Mutations in a minibinder against a Halococcus DUF5615 domain-containing protein

The starting design is a helical minibinder of 71 residues that lays its second helix against the target, a DUF5615 domain-containing protein from Halococcus. All structures and outcomes described here are computed predictions, not measurements.

Target sequence: MAYRILCDENVDPHTVQYLEREGHEAIHVGQALALGVDDHEVAAYAHENEMVILTNDTDFLDPSLHPDRTVLFYTNNRIPAYELAALVAELTEYYPSQNDLPDELYLAEKNG

Starting binder sequence: QPRRLTEEEHREYDRIYARLRERLEEVRKRGDSARVRIAISQLQSALHQAERAQRRGEGAEHLSDFIRFVQ

The two are predicted to dock like this:
């Protein structure tokens, strides 16, 4: 099943290509909107376009940012783009549709 | 505006945290498979949700039901 993913400003732009190779639709916020746009605007865009937000920014975990958001959160700002895309791809075994995803989900890296 | 949680509500959150951390330790012992990573993701997300709910002054009773489903 394909997810529609909006990669936040701090996500390595190469992640888009790896996500697409895994079968997802993906776009970076720099291409969809612009760099430096307000987090409220990013969340609103994602909601309006039925996109899941991929981010390492904890501001997106705040429900007051937008009441209807789905966030895939990771902590390692140095994670290789291919590895981040692989973690997202693993989710489809448990969440066949993006509508099955909880409002927020922490992505657990491989141990080591 | 956040409401003030009672002392009992804070103790309920403490029990939730203890249960989630215990389950995380158990799951981590099973290795580093995709299945294990998904379980860790779910438990960590529940922990973050509980911490946020406590900070916002939300009662713990609905989170307790959610946590049982995650286990």
């Amino acid at each position: 099943m394909a997810y529609r993913i909006l990669c936040d400003e701090n996500v390595d732009p190469h992640t888009v290509q790896y996500l697409e190779r895994e079968g997802h639709e993906a776009i970076h916020v720099g291409q969809a909107l612009a760099l430096g746009v307000d987090d409220h605007e990013v969340a609103a865009y994602a909601h309006e376009n039925e996109m899941v937000i991929l981010t390492n920014d904890t501001d997106f975990l705040d429900p007051s940012l937008h009441p209807d958001r789905t966030v895939l959160f990771y902590t390692n700002n140095r994670i290789p783009a291919y590895e981040l895309a692989a973690l997202v791809a693993e989710l489809t075994e448990y969440y066949p549709s993006q509508n099955d995803l909880p409002d927020e989900l922490y992505l657990a890296e491989k141990n080591g | 505006q956040p409401r003030r949680l009672t002392e009992e509500e804070h103790r309920e959150y403490d029990r939730i945290y203890a249960r989630l951390r215990e389950r995380l330790e158990e799951v981590r012992k099973r290795g580093d498979s995709a299945r294990v990573r998904i379980a860790i993701s779910q438990l960590q997300s529940a922990l973050h949700q509980a911490e946020r709910a406590q900070r916002r002054g939300e009662g713990a009773e609905h989170l307790s039901d959610f946590i049982r489903f995650v286990q």

In the middle of helix 2, binder Ser41 and Ser45 hydrogen-bond to the target backbone along a strand that includes Tyr106. Toward one end, binder Arg37 forms a salt bridge with target Glu90, and binder Ile38 rests against target Leu91 and Tyr94. Toward the other, binder Arg52 pairs with target Glu104. Each mutant is made from the current lead, meaning the best design so far, and compared with it.

The first mutant has phenylalanine in place of His48 and lysine in place of Gln49, both on helix 2, and its predicted affinity is much higher. The histidine only grazes target Glu104 and Tyr106, whereas the phenylalanine packs against target Phe73 and Tyr106. The lysine keeps the glutamine's contact with Glu104 and adds a salt bridge to target Asp103. A nonpolar ring among aromatics and a positive charge beside acids are both plausible gains, though their shares cannot be separated. This mutant becomes the current lead.

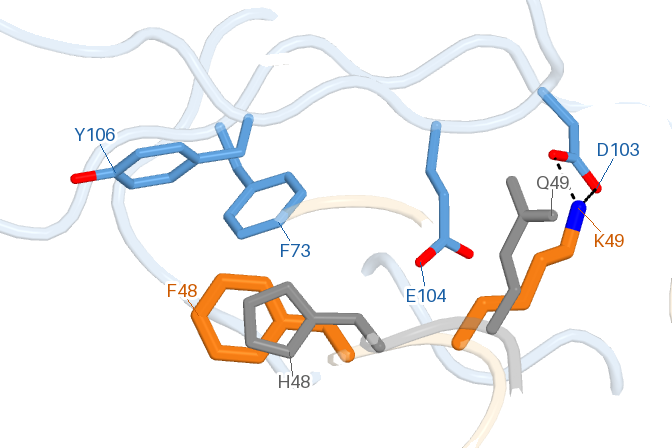
Phenylalanine in place of His48 and lysine in place of Gln49 near target Phe73, Asp103, Glu104 and Tyr106, with old side chains gray, new ones orange and target residues blue. The close-ups each come from a single predicted structure, whose polar contacts are dashed; the description keeps to bonds found in a majority of the models.

Threonine in place of Ser45, on helix 2, leaves the prediction about level. Either residue hydrogen-bonds to the backbone of target Tyr106 and touches target Leu105. Threonine, larger by a methyl group, also reaches target Glu104 without evident benefit, and the lead keeps serine.

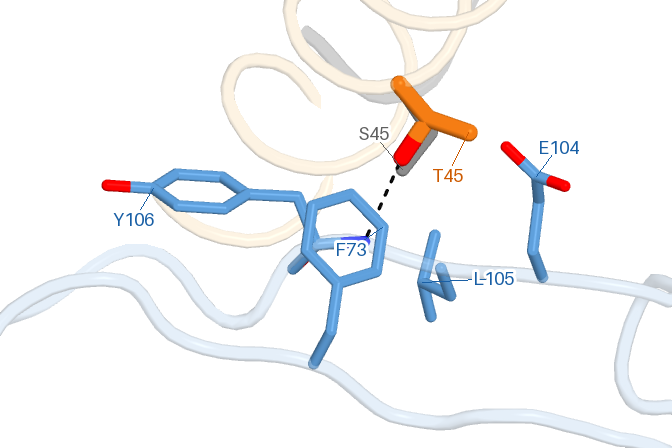
Threonine in place of Ser45, beside target Phe73, Glu104, Leu105 and Tyr106.

With asparagine in place of Asp32, in the loop before helix 2, and glutamine in place of Phe48, the mutant scores far below the current lead. It cannot be placed reliably on the target, so its contacts are unknown. In the lead, the aspartate lies against target Lys110 and hydrogen-bonds to the backbone of target Asn111. Losing its charge or the phenylalanine's aromatic packing could each be costly.

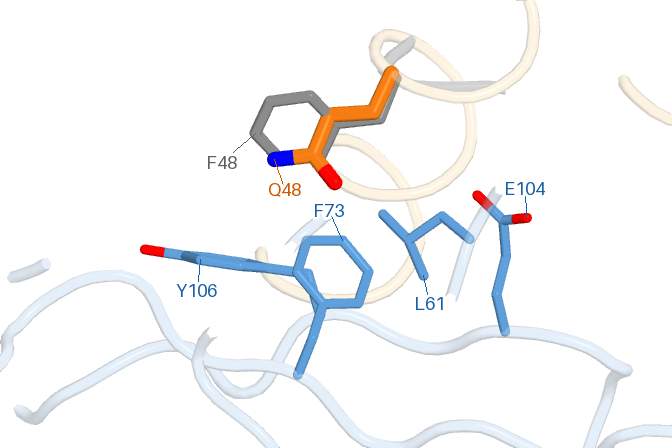
Glutamine in place of Phe48, overlaid on the earlier design's pose, with target Leu61, Phe73, Glu104 and Tyr106.

Asparagine in place of Arg37 and threonine in place of Arg52 bring a large predicted loss. In the lead, these arginines form salt bridges with target Glu90 and Glu104 respectively, toward opposite ends of helix 2. Shorter, neutral side chains cannot form such bridges, which may explain why no dependable binding arrangement emerges.

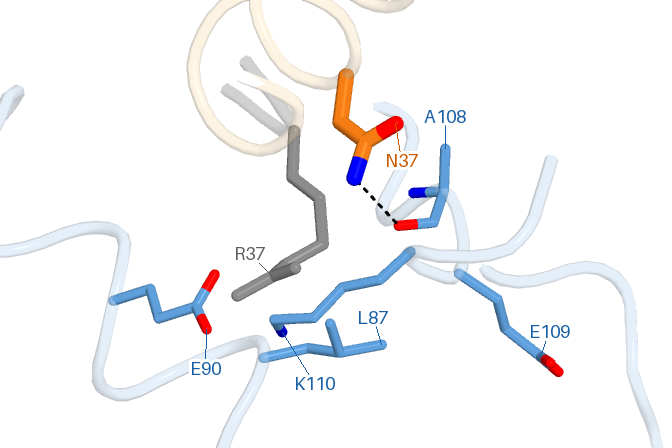
Asparagine in place of Arg37, with target Glu90, Ala108 and Lys110.

Methionine in place of Arg37, on its own, makes the modelled interaction much weaker. The binder's position again becomes uncertain. Methionine is long and flexible enough that it might mimic arginine's packing against target Ala108 and Lys110, but it offers no charge to target Glu90. The salt bridge therefore seems to be an important part of what Arg37 supplies.

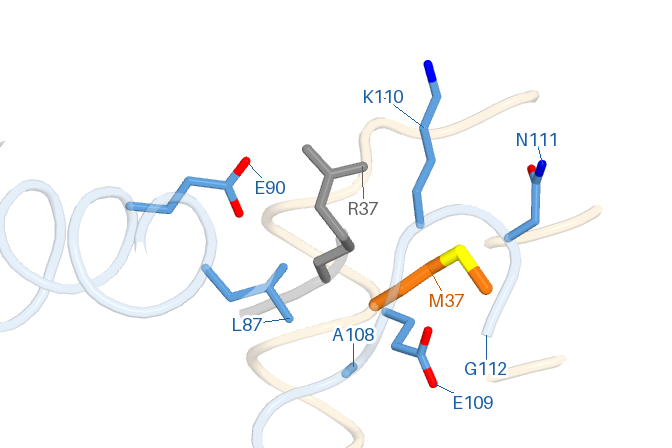
Methionine in place of Arg37, superimposed on the earlier design's pose, near target Glu90, Ala108 and Lys110.

A mutant with leucine in place of Ile38 and tyrosine in place of Lys49, both on helix 2, comes out far behind in the prediction. Leucine keeps the contact with target Tyr94 and adds one with target Tyr95. The new tyrosine gives up the salt bridge to target Asp103 and only brushes target Glu104. The lost charge pair is a possible cause, but leucine's different branching may also matter.

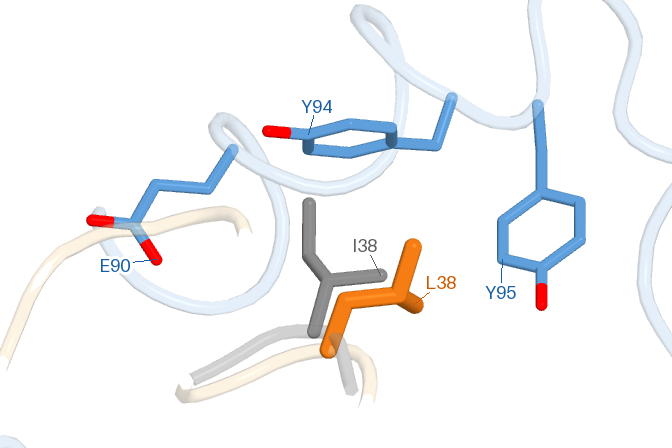
Leucine in place of Ile38, beside target Glu90, Tyr94 and Tyr95.

With glutamate in place of Ser41, in the middle of helix 2, predicted affinity is much lower. The serine sits against target Leu105 and hydrogen-bonds to the backbone of target Tyr106 and Ala108. The mutant yields no trustworthy model of the complex, but a long, charged side chain probably lacks room where the chains run so close.

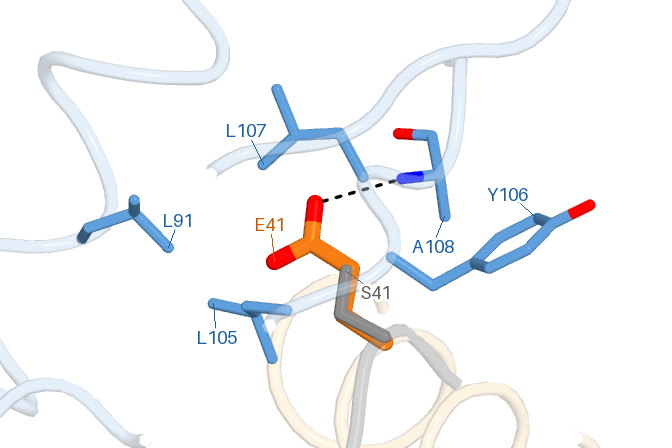
Glutamate in place of Ser41, with target Leu91, Leu105, Tyr106 and Ala108.

Proline in place of Ala34, asparagine in place of Ile38, tryptophan in place of Gln44 and serine in place of Arg52 together score far below the current lead. The original residues, all on helix 2, contact target Glu90, Tyr94, Tyr106 and Glu104 respectively, while the mutant's placement is unresolved. Proline can disturb a helix, asparagine suits nonpolar packing poorly, tryptophan adds bulk and serine removes a charge, so no single cause stands out.

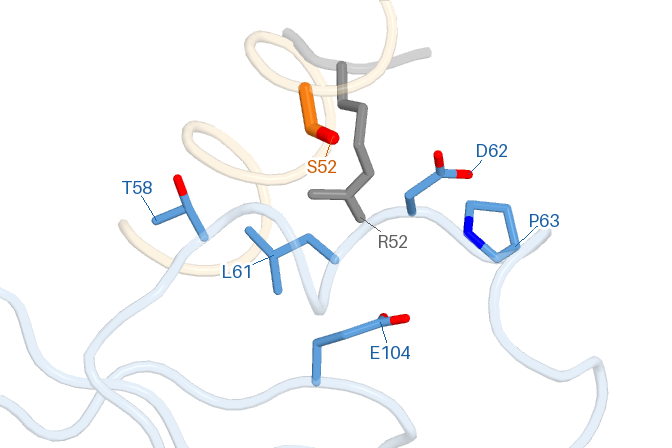
Serine in place of Arg52, near target Leu61, Asp62, Pro63 and Glu104.

Another mutant combines tyrosine in place of Asp32, histidine in place of Ala34, aspartate in place of Gln44 and tyrosine in place of Arg52, for a large predicted loss. Its docking is too uncertain to read contacts from. Rings at binder positions 32 and 34 might crowd target Asn111 and Glu90, and tyrosine cannot replace the arginine's salt bridge to target Glu104, but these remain conjectures.

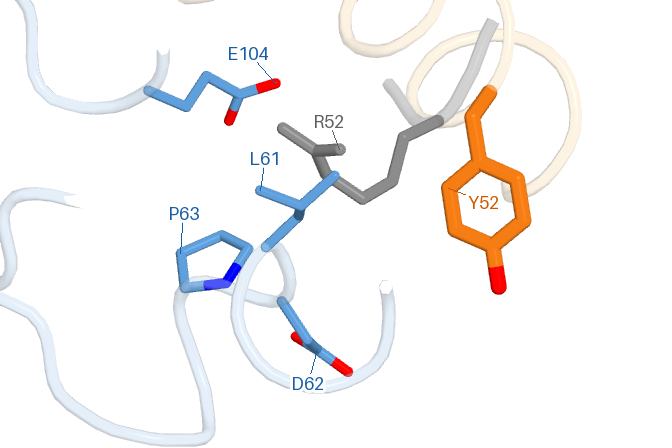
Tyrosine in place of Arg52, set onto the earlier design's pose, with target Leu61, Asp62, Pro63 and Glu104.

Glycine in place of Ser41 makes the modelled interaction stronger. The serine's hydrogen bonds disappear, and glycine only skims target Leu105, Tyr106 and Ala108, so the contacts alone do not explain the gain. Taken with the glutamate result, it suggests a tight spot where having no side chain lets the helix settle more comfortably. Gly41 joins Phe48 and Lys49 in the current lead.

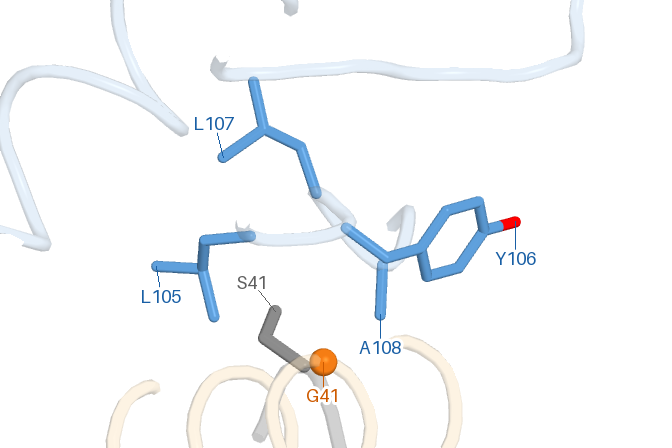
Glycine in place of Ser41, facing target Leu105, Tyr106, Leu107 and Ala108.

Alanine in place of Ile40, valine in place of Gln42 and threonine in place of Ser45 on helix 2, with leucine in place of His62 on helix 3, come out ahead in the prediction. Alanine largely withdraws from target Ala108, valine gives up a hydrogen bond to target Tyr95, and binder position 62 has no lasting target contact in either form. Threonine keeps the bond to the backbone of target Tyr106 and adds packing against target Phe73 and Glu104.

Elsewhere, binder Phe48 gains packing with target Thr75 and Tyr106, and binder Asp32 gains a hydrogen bond to the backbone of target Gly112, while binder Lys49 loses its bridge to target Asp103. The helix may be reseating as a whole, especially since threonine alone made little difference earlier. All four mutations are carried forward.

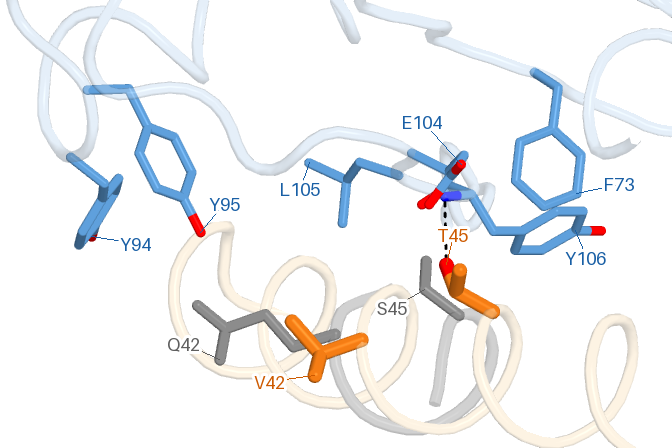
Threonine in place of Ser45 and valine in place of Gln42, with target Phe73, Tyr95, Glu104, Leu105 and Tyr106.

With tryptophan in place of Asp32, isoleucine in place of Gln44, asparagine in place of Phe48 and tyrosine in place of Arg56, predicted affinity is far lower. Tryptophan loses the aspartate's hold on the target loop from Lys110 to Gly112. Asparagine makes only glancing contacts where phenylalanine nestles among target Thr58, Leu61, Phe73, Thr75 and Tyr106. Isoleucine still meets Tyr106, and position 56 on helix 2 stays out of steady contact, so the changes at 32 and 48 are the likelier causes.

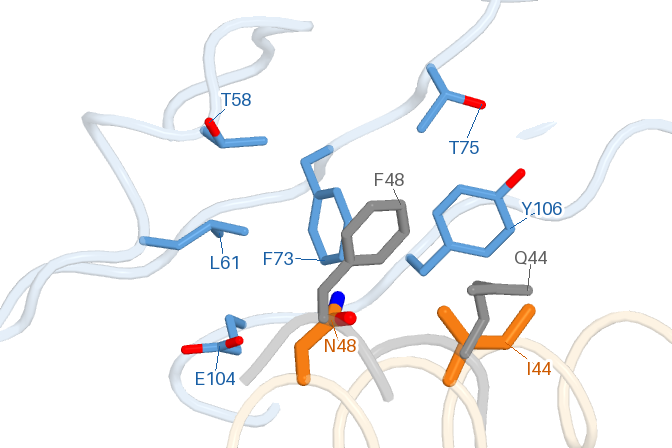
Asparagine in place of Phe48 and isoleucine in place of Gln44, among target Thr58, Leu61, Phe73, Thr75 and Tyr106.

Glutamate in place of Arg21, on helix 1, scores below the current lead. Neither residue has a persistent target contact, so the interface offers no explanation. The charge reversal might affect the binder's own fold or its longer-range attraction to an acidic target.

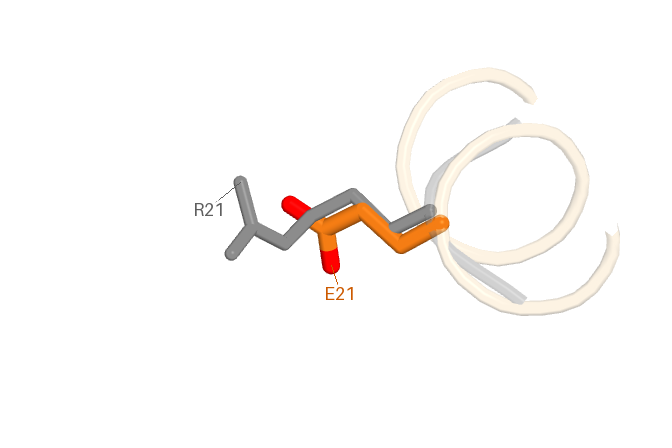
Glutamate in place of Arg21, with no target residue near enough to draw.

Alanine in place of Glu7, also on helix 1, leaves predicted affinity essentially unchanged. The position does not engage the target before or after, which fits its tolerance of this change. The lead retains glutamate.

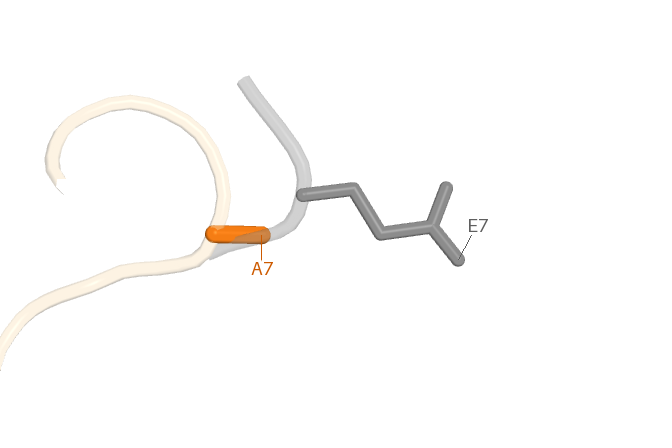
Alanine in place of Glu7, with no target residue within drawing range.

Histidine in place of Phe66, on helix 3, scores about even with the current lead and is not kept. Neither ring makes steady contact with the target. Binder Arg52 trades packing against target Asp62 for hydrogen bonds to target Thr58 and contact with target Leu61, with no apparent net effect.

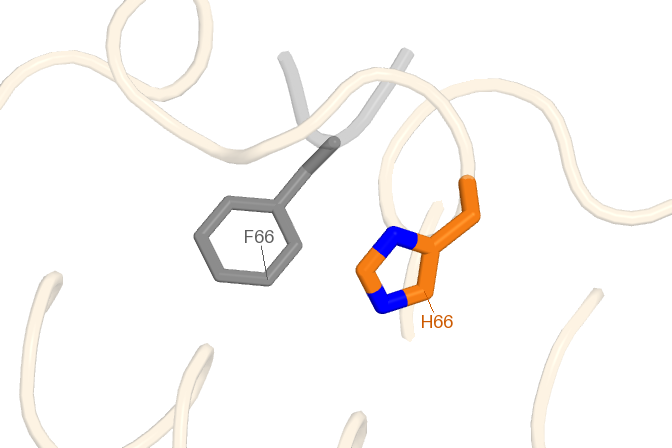
Histidine in place of Phe66, with the old binder overlaid on the new pose and no target residue close enough to show.

Phenylalanine in place of Gln44, on helix 2, produces a large predicted loss. Both side chains lie against target Tyr106, and binder Asp32 loses its hydrogen bond to target Gly112. This hardly accounts for the size of the loss, though the rigid ring may shift the helix. An aromatic neighbor on the target does not guarantee that an aromatic side chain will fit.

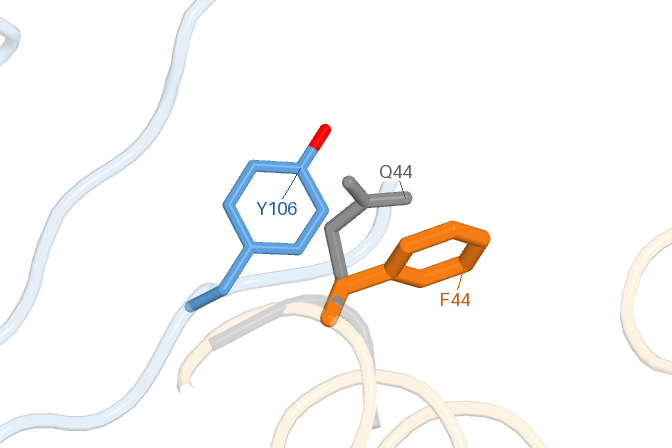
Phenylalanine in place of Gln44, next to target Tyr106.

With glycine in place of Ala53 on helix 2 and histidine in place of Phe66, the modelled interaction gets weaker. Neither position holds a target contact. Binder Arg56 gains a salt bridge to target Asp62, while binder Asp32 loses its bond to target Gly112. Because the histidine alone is about neutral, suspicion falls on the glycine, which may loosen the helix, or on the combination.

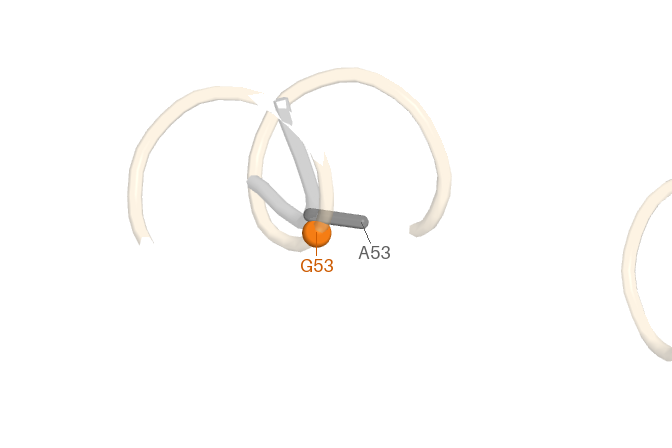
Glycine in place of Ala53, with the target too distant for any residue to be drawn.

The best design overall carries alanine in place of Ile40, glycine in place of Ser41, valine in place of Gln42, threonine in place of Ser45, phenylalanine in place of His48, lysine in place of Gln49 and leucine in place of His62. Its predicted affinity is much higher than the starting design's, and its interface is modelled with confidence.

Final binder sequence: QPRRLTEEEHREYDRIYARLRERLEEVRKRGDSARVRIAAGVLQTALFKAERAQRRGEGAELLSDFIRFVQ

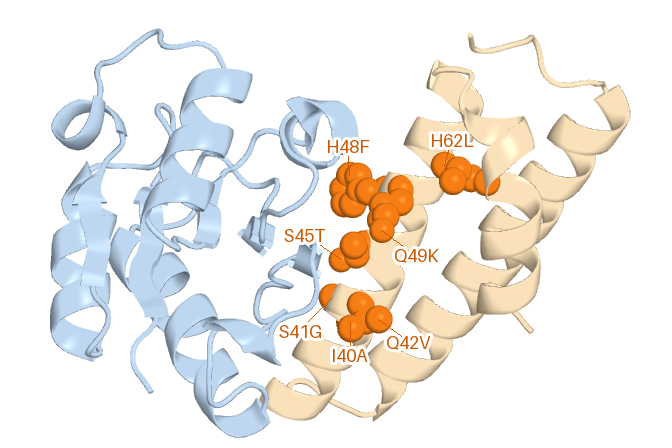
The whole final complex, with the target pale blue, the binder pale orange and side chains that differ from the start as orange spheres.

Against this target, the predictions favor a helix lying close along the strand from target Glu104 to Tyr106. That means a very small residue at binder position 41, glycine being the best tried, and serine or threonine at 45 to hydrogen-bond to the strand's backbone. The best-scoring designs put phenylalanine at 48 into the patch around target Phe73 and Tyr106, and keep nonpolar isoleucine at 38 against target Tyr94. Charged residues flank this core. Binder Arg37, paired with target Glu90, has the most direct support. The best design also sets binder Asp32 on the target's terminal loop, Lys49 against target Glu104 and Arg52 against target Asp62, although these positions, like 38 and 48, are only varied alongside others.

The predictions disfavor removing the charge at binder position 37, a long acidic side chain at 41 and phenylalanine at 44. Less directly, they argue against polar amides at 48 and glycine at 53. They also disfavor glutamate at 21, a reminder that positions outside the interface are not always free to change.